Fitting a nanobody to an ATP-binding cassette domain

The surface this nanobody covers is largely hydrophobic. On the target, an ATP-binding cassette domain-containing protein from Bacteroidales, a helix and a strand present leucines and a histidine, while nearby loops add an isoleucine and a tryptophan. All structures and binding effects here come from evaluating computer models of the interface, not from measurement.

Target: MVSIKDLSYFYQSREGITQAIEGLTCSVADGEVLGLVGASGSGKSTLLHILSGILQDYKGEVLINGESPNPKHHSIALVPQHFGLLPWKSVRENILLPQAFGKACPRASKLPEIVAQLEVGHLLKRYPSQLSGGQKQRVALARAFVQSPDLLLMDEPFSALDIETAEKGRASFRSFQKELGVTTILVSHNPQEIETLTDRVQRMP

Starting nanobody: QVQLQESGGGLVQAGGSLRLSCAASGSLVSKNIMTWYRQAPGKQREWVATMPPEGKPPYASSVEGRFTLSRDNAKNTVYLQMNSLKPEDTAVYYCNLIIQLFWYWGQGTQVTVSS

Modelled complex:
């Protein structure tokens, strides 16, 4: 359960203070996929940083399962727009990267099944430079799904892919999200993704 | 707020040296992954080297032995010492910081190596 009440956030810059989030109130039920939409600069990325515990100096209340965002207590997984693969790490090492940072990966024992379903099992010893964009995206999904997270954040996860590859990624996401019942916030500008992948839509104020 | 500032680029003769700096806000250098990338005209951005929070920095094969990373945690700065520069090292060099898989980029600094 994610609860956001009257959330405001300000950035300080050389040009002065910019309000990135203007009094956002919303919630995400357990297992719900919330679509997050809004104009560029409307605070979508800022909200993801707050939920990850990176930005803490906000006004209002943000709770994940009744507690303020805390990376030591909450398992927060991210599928970033440009996949976030470390180029000097193998595919296997990238999928299990959360373990290297001391985070639990309770589904790591299911790694063979996860990578087979995502069609990347034959790539485990390869490096990101040897992968297509679609393969990189499916590796990033595998990394999220080995964690069984409290909250999954997806930041434009399919936007860098051609149409057919993006549809495969979306189908894989739907299958795993339904299997895990994972609470998800999906940032997307694609109306089809919002319509087909999300249960509700929140527009940034 | 995460802020990155690259510096140290310029024009240098082949065989010469430059030192690039990437200053980060807060205590971010000692706790997170700092990476250098470069982008030559008409090419894709490519990984150069990484300063991990702990352990030995990895380097791309094209620069190994010529480029050396170091850091100064008190100044929250990572340095890229570039020796034996070649014309093919000409590129915009970008500093990158990775926090919990969020990627932050600097504006880049131009390095030009003339023959």
């Amino acid at each position: 359960m994610v609860s956001i009440k009257d959330l405001s956030y300000f950035y300080q810059s050389r040009e002065g203070i910019t309000q990135a989030i203007e009094g956002l109130t919303c919630s995400v039920a357990d297992g719900e996929v919330l679509g997050l939409v809004g104009a560029s600069g409307s605070g979508k990325s800022t909200l993801l940083h707050i939920l990850s515990g990176i930005l803490q100096d906000y006004k209002g209340e943000v709770l994940i399962n009744g507690e303020s965002p805390n990376p030591k207590h909450h398992s927060i997984a991210l599928v970033p727009q440009h996949f976030g693969l470390l180029p000097w790490k193998s595919v296997r090492e990238n999928i299990l990267l959360p373990q290297a940072f001391g985070k639990a990966c309770p589904r790591a024992s299911k790694l063979p099944e996860i990578v087979a379903q995502l069609e990347v099992g034959h790539l485990l010893k390869r490096y990101p430079s040897q992968l297509s964009g679609g393969q990189k995206q499916r590796v990033a999904l595998a990394r999220a799904f080995v964690q069984s997270p409290d909250l999954l954040l997806m930041d434009e996860p399919f936007s860098a892919l051609d149409i057919e590859t993006a549809e495969k990624g979306r189908a894989s996401f739907r299958s795993f999200q339904k299997e895990l019942g994972v609470t998800t916030i999906l940032v997307s500008h694609n109306p089809q993704e919002i319509e087909t992948l999300t249960d509700r839509v929140q527009r940034m104020p | 707020q995460v802020q990155l500032q690259e510096s140290g680029g310029g024009l240098v003769q082949a065989g010469g040296s430059l030192r690039l700096s990437c200053a980060a806000s807060g205590s971010l250098v000692s706790k997170n992954i700092m990476t250098w990338y470069r982008q030559a005209p008409g090419k894709q951005r490519e990984w150069v080297a990484t300063m991990p929070p702990e352990g030995k920095p990895p380097y791309a094969s094209s620069v190994e032995g010529r480029f050396t990373l170091s850091r100064d945690n008190a100044k929250n700065t990572v340095y890229l010492q570039m020796n034996s520069l070649k014309p093919e090292d000409t590129a915009v060099y970008y500093c990158n910081l990775i926090i919990q898989l969020f990627w932050y980029w600097g504006q880049g600094t131009q390095v030009t190596v003339s023959s």

Residues are numbered sequentially along each chain, not by an antibody scheme. The starting nanobody is our first lead.

Problem: The binder's F102, in CDR3, sits against target L48, H49, S52, I54 and L78. What does adding a hydroxyl with F102Y do?

Solution: Predicted binding is reduced. Tyrosine keeps these contacts except S52, and binder L101 picks up target L97 and F101. The hydroxyl finds no hydrogen bond, so it may be costly to bury in this mostly nonpolar site.

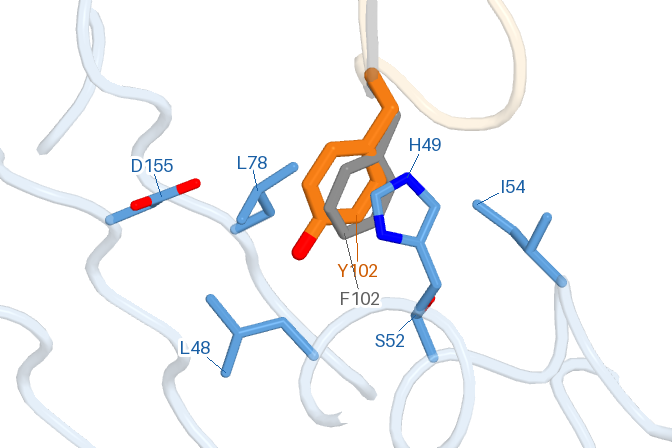
F102Y near target L48, H49, S52, I54, L78 and D155, with the old side chain gray, the new one orange and target residues blue. Dashes in these pictures mark polar contacts in a single prediction; a bond that most other predictions lack is treated as absent in the text.

Problem: Binder P58 in CDR2 touches target W88, and binder W103 in CDR3 rests on target G84. How do P58V and W103F fare together?

Solution: The pair ranks better and becomes the current lead. Both new residues keep the same partners, although binder Q1 loses its hydrogen bond to the backbone of target Q12. The contacts do not explain the gain, and neither replacement can be credited alone.

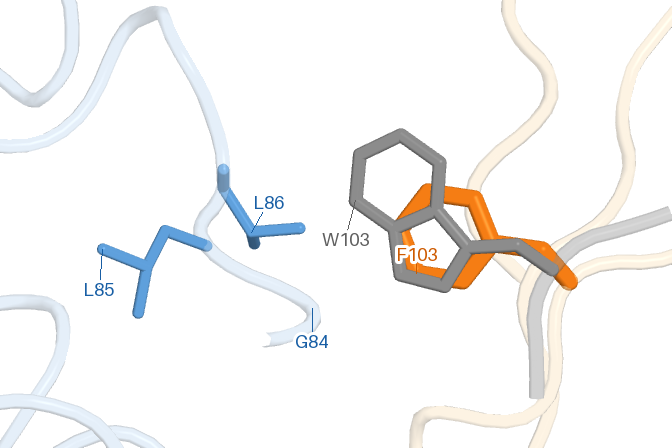
W103F beside target G84, L85 and L86.

Problem: Binder T50, in CDR2, also lies against target W88. What happens with T50V?

Solution: This replacement is predicted to stabilize the complex and joins the lead. Valine still meets W88, while binder F102 slips off target S52. Valine has nearly the shape of threonine, with a methyl in place of the hydroxyl, which probably suits the tryptophan's nonpolar ring.

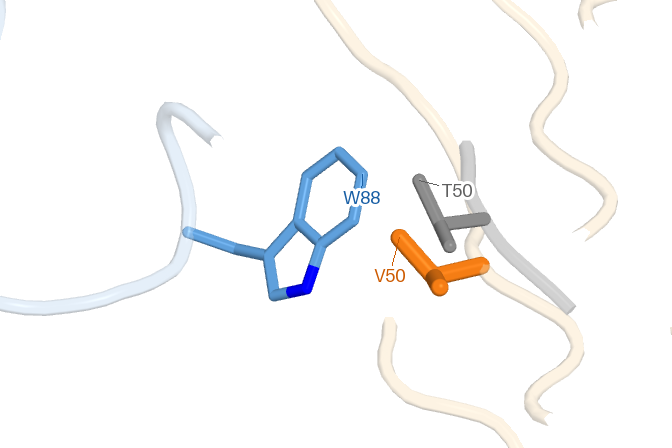
T50V with target W88.

Problem: Binder I33, in CDR1, contacts target W88 and F101. How does the small, polar side chain of I33S compare?

Solution: It is predicted to weaken binding. Serine only grazes W88 and misses F101, though binder F102 regains target S52. Isoleucine's hydrocarbon bulk seems useful for bridging the two aromatic rings.

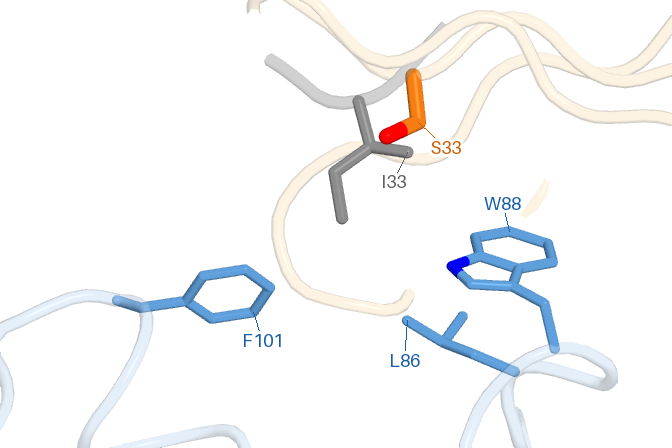
I33S among target L86, W88 and F101.

Problem: Binder V50 meets target W88, and binder F102 meets target L48, H49, I54 and L78. What comes of enlarging both with V50H and F102W?

Solution: The design ranks worse. Both positions keep their partners, and W102 adds a hydrogen bond to target S52. Binder L101 and F103 also reach target L97 and L86, respectively. Histidine's polarity or tryptophan's bulk may outweigh these extra contacts, but the two effects cannot be separated.

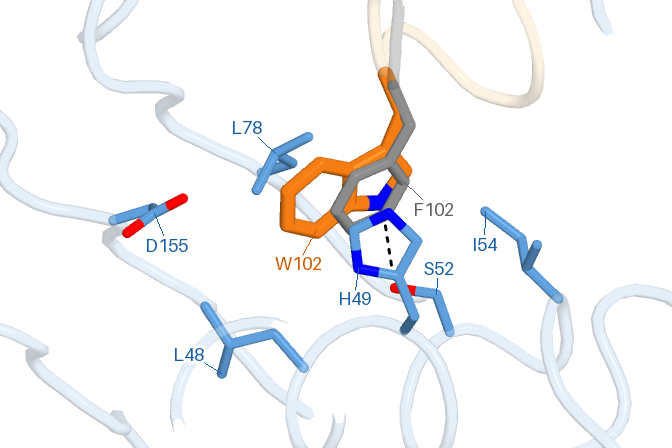
F102W with target L48, H49, S52, I54, L78 and D155.

Problem: Binder I99, in CDR3, touches target I54, while binder V50 touches target W88. What is the effect of V50L with I99W?

Solution: The combination is computed to be highly unfavorable. The model cannot place this nanobody reliably, so there are no new contacts to interpret. Crowding is plausible, especially from tryptophan, but remains a guess.

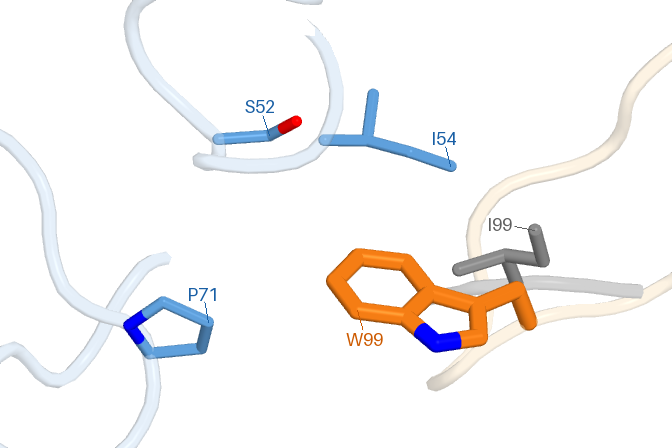
I99W near target S52, I54 and P71.

Problem: Binder I99 and F102 share target I54, with F102 also reaching L48, H49 and L78. How does shrinking both, with I99V and F102L, work out?

Solution: Predicted binding is sharply reduced. V99 stays on I54, but L102 loses L48. Binder L101 gains target L97, and binder F103 gains target L86. Two smaller side chains probably leave the area around I54 less well filled.

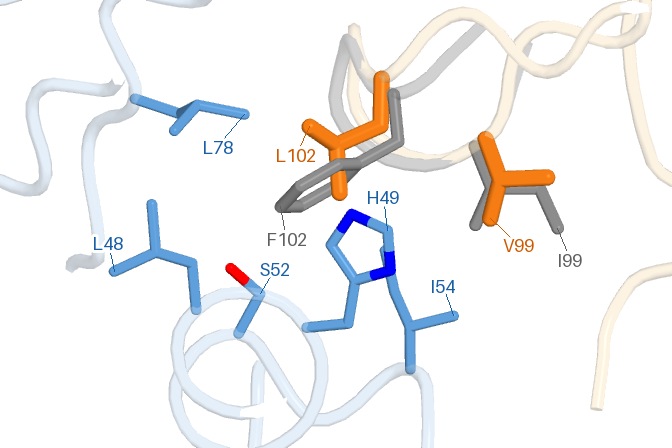
F102L and I99V with target L48, H49, S52, I54 and L78.

Problem: Starting again from binder I99 on target I54 and binder F102 in its four-residue pocket, what do I99L and F102V do?

Solution: This design ranks far worse. L99 keeps I54, but V102 holds only H49 and L78. Binder Y104 loses its hydrogen bond and packing with target H49, while binder F103 gains target L86. Valine may be too short to seat the loop, although I99L could contribute too.

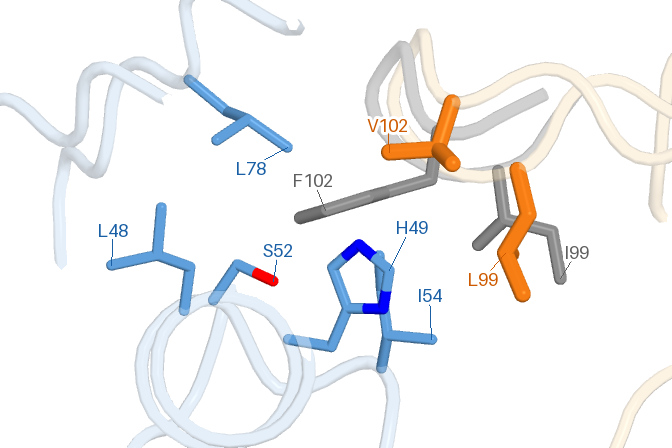
F102V and I99L with target L48, H49, S52, I54 and L78.

Problem: In CDR3, binder L101 leans on target R143, and binder Y104 both lies against target H49 and hydrogen bonds to it. What follows from L101S with Y104E?

Solution: Together they are predicted to destabilize the complex severely. S101 touches L78 instead of R143, and E104 keeps a hydrogen bond to H49 without the packing. Binder Q100 loses target I54 and a hydrogen bond to the S52 backbone, though binder F102 and F103 gain target S52 and L86, respectively. Removing so much nonpolar surface probably unsettles the loop.

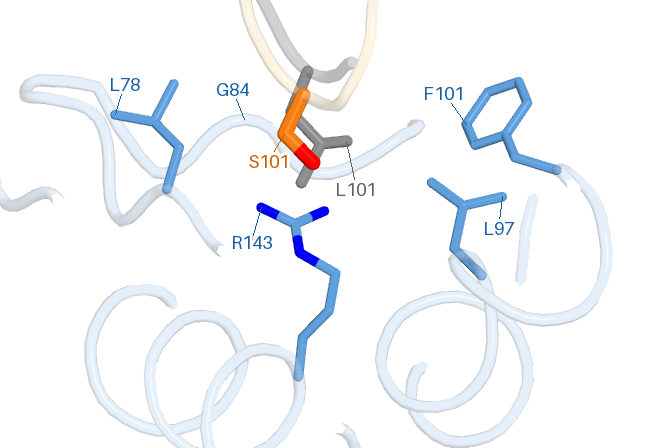
L101S among target L78, G84, L97, F101 and R143.

Problem: With binder V50 on target W88 and binder L101 on target R143, how does the hydrophobic pair V50F and L101M compare?

Solution: It is predicted to weaken binding greatly. F50 still meets W88, and M101 keeps R143 while adding L97. The contacts offer no clear explanation, though phenylalanine could be too bulky for the space valine occupies.

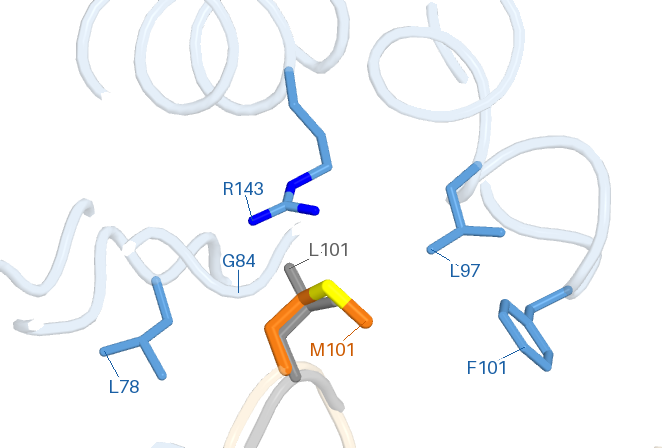
L101M among target L78, G84, L97, F101 and R143.

Problem: In the current lead, binder T35 in CDR1 touches target W88, while binder P57 in CDR2 has no consistent partner. What do T35A and P57L bring?

Solution: Predicted binding is improved, and both replacements enter the lead. A35 only brushes W88 and L57 still has no regular partner, but binder I98 now reaches W88. Alanine may let the tryptophan settle closer to I98, or losing the proline may relax CDR2. Neither is tested alone.

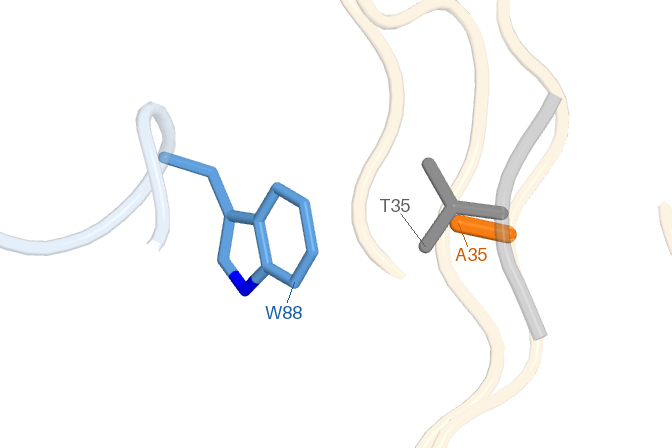
T35A with target W88.

Problem: Binder Q100, in CDR3, hydrogen bonds to the backbone of target S52 and rests on I54, while binder V50 meets target W88. What is the result of V50M with Q100S?

Solution: The design ranks much worse than the current lead. M50 keeps W88, but S100 loses the hydrogen bond and only skims I54 and L78. Binder I33 loses target F101, and binder I98 loses target W88. Serine is probably too short to stand in for glutamine, and methionine may disturb the cluster around W88.

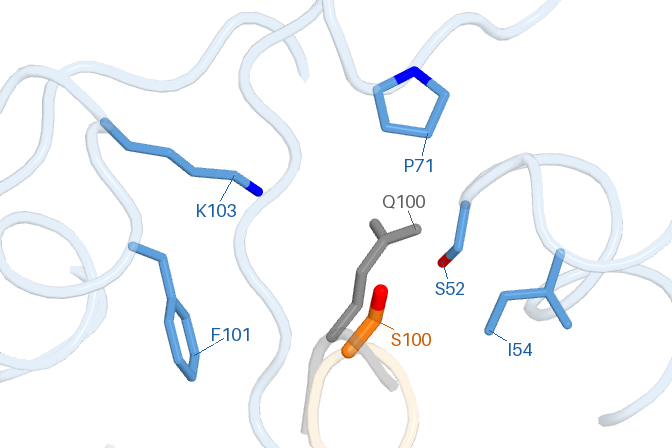
Q100S with target S52, I54, P71, F101 and K103.

Problem: Binder F102 now contacts target L48, H49, S52, I54 and L78. What does F102L do by itself?

Solution: It is computed to be unfavorable. Leucine retains H49, I54 and L78 but misses L48 and S52, suggesting that it fills less of the pocket than the ring does. The drop is milder than with I99V alongside, hinting that I99V has its own cost, although the lead differs between those comparisons.

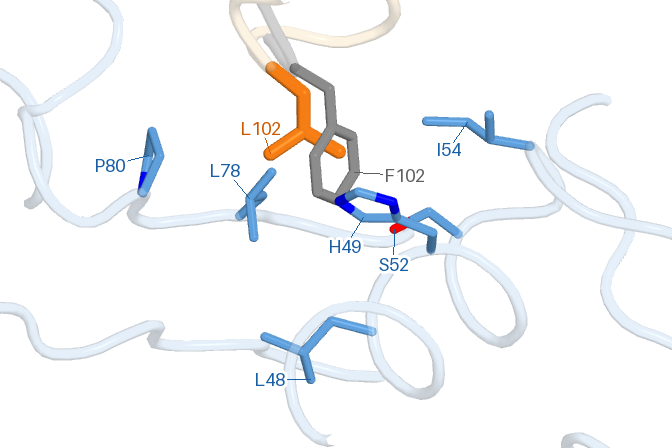
F102L with target L48, H49, S52, I54, L78 and P80.

Problem: How does F102S change the binder's fit against those same five target residues?

Solution: Predicted binding is greatly reduced. Serine makes only glancing contact with H49, I54 and L78, while binder I98 gains target L86. A small polar group likely leaves the hydrophobic pocket mostly empty.

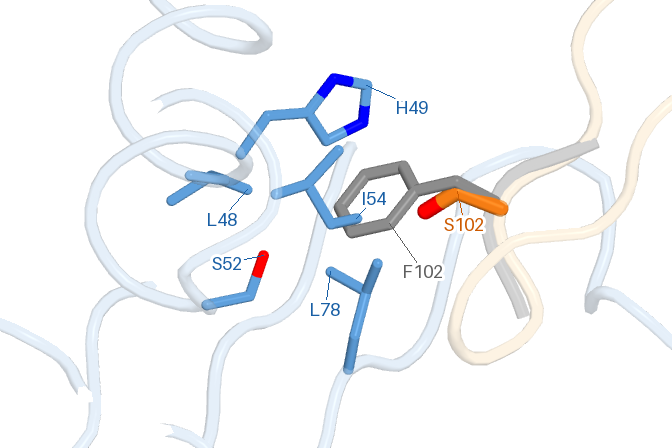
F102S with target L48, H49, S52, I54 and L78.

Problem: Binder F102 occupies that pocket, and binder Y104 packs and hydrogen bonds with target H49. What happens when F102L is paired with Y104W?

Solution: The pair ranks worse. L102 again misses L48 and S52, and W104 touches H49 without the hydrogen bond. Binder Q1 gains a hydrogen bond to the backbone of target F10, and binder I98 reaches target L86. Since F102L alone also ranks worse, we can say only that tryptophan does not rescue it.

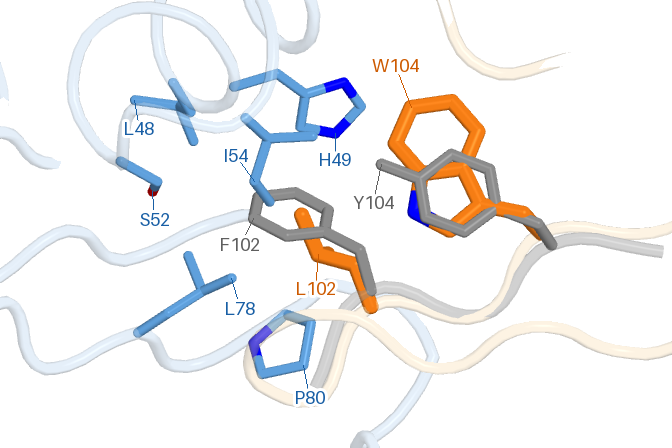
F102L and Y104W with target L48, H49, S52, I54, L78 and P80.

The best design overall carries T35A, T50V, P57L, P58V and W103F. It ranks far better than the starting nanobody, and its interface is modelled with confidence.

Final nanobody: QVQLQESGGGLVQAGGSLRLSCAASGSLVSKNIMAWYRQAPGKQREWVAVMPPEGKLVYASSVEGRFTLSRDNAKNTVYLQMNSLKPEDTAVYYCNLIIQLFFYWGQGTQVTVSS

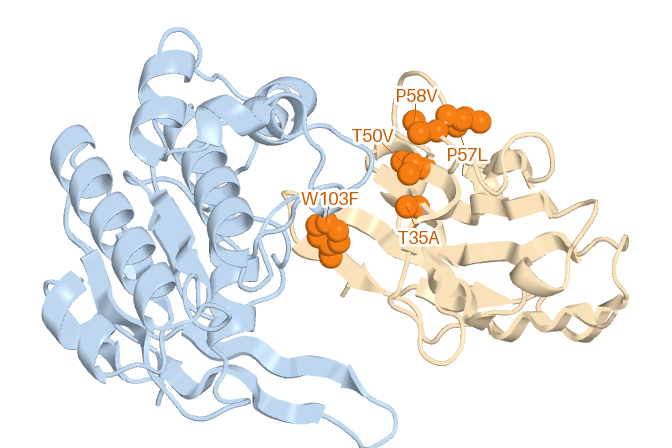
The final complex, with the target pale blue, the binder pale orange and side chains that differ from the start as orange spheres.

The predictions favor a binder that covers two hydrophobic patches. At the pocket formed by target L48, H49, S52, I54 and L78, they favor phenylalanine at binder position 102, ahead of tyrosine, leucine and especially serine. Around it, they support keeping binder I99 on target I54, Q100 within reach of the S52 backbone, L101 on R143 and Y104 hydrogen bonded to H49, with F103 over G84. The evidence for these neighbors comes from paired replacements and is less certain.

At target W88, the predictions favor a snug nonpolar cluster, supplied here by binder I33, Y37, W47, V50 and I98, with I33 also reaching target F101. Valine at position 50 is the one gain isolated by a single replacement, and every design with a larger residue there ranks worse, though each carries a second change. The things to avoid appear to be small polar residues at the hydrophobic anchors, extra bulk at position 50, and assuming that one more contact will make up for a poorer fit.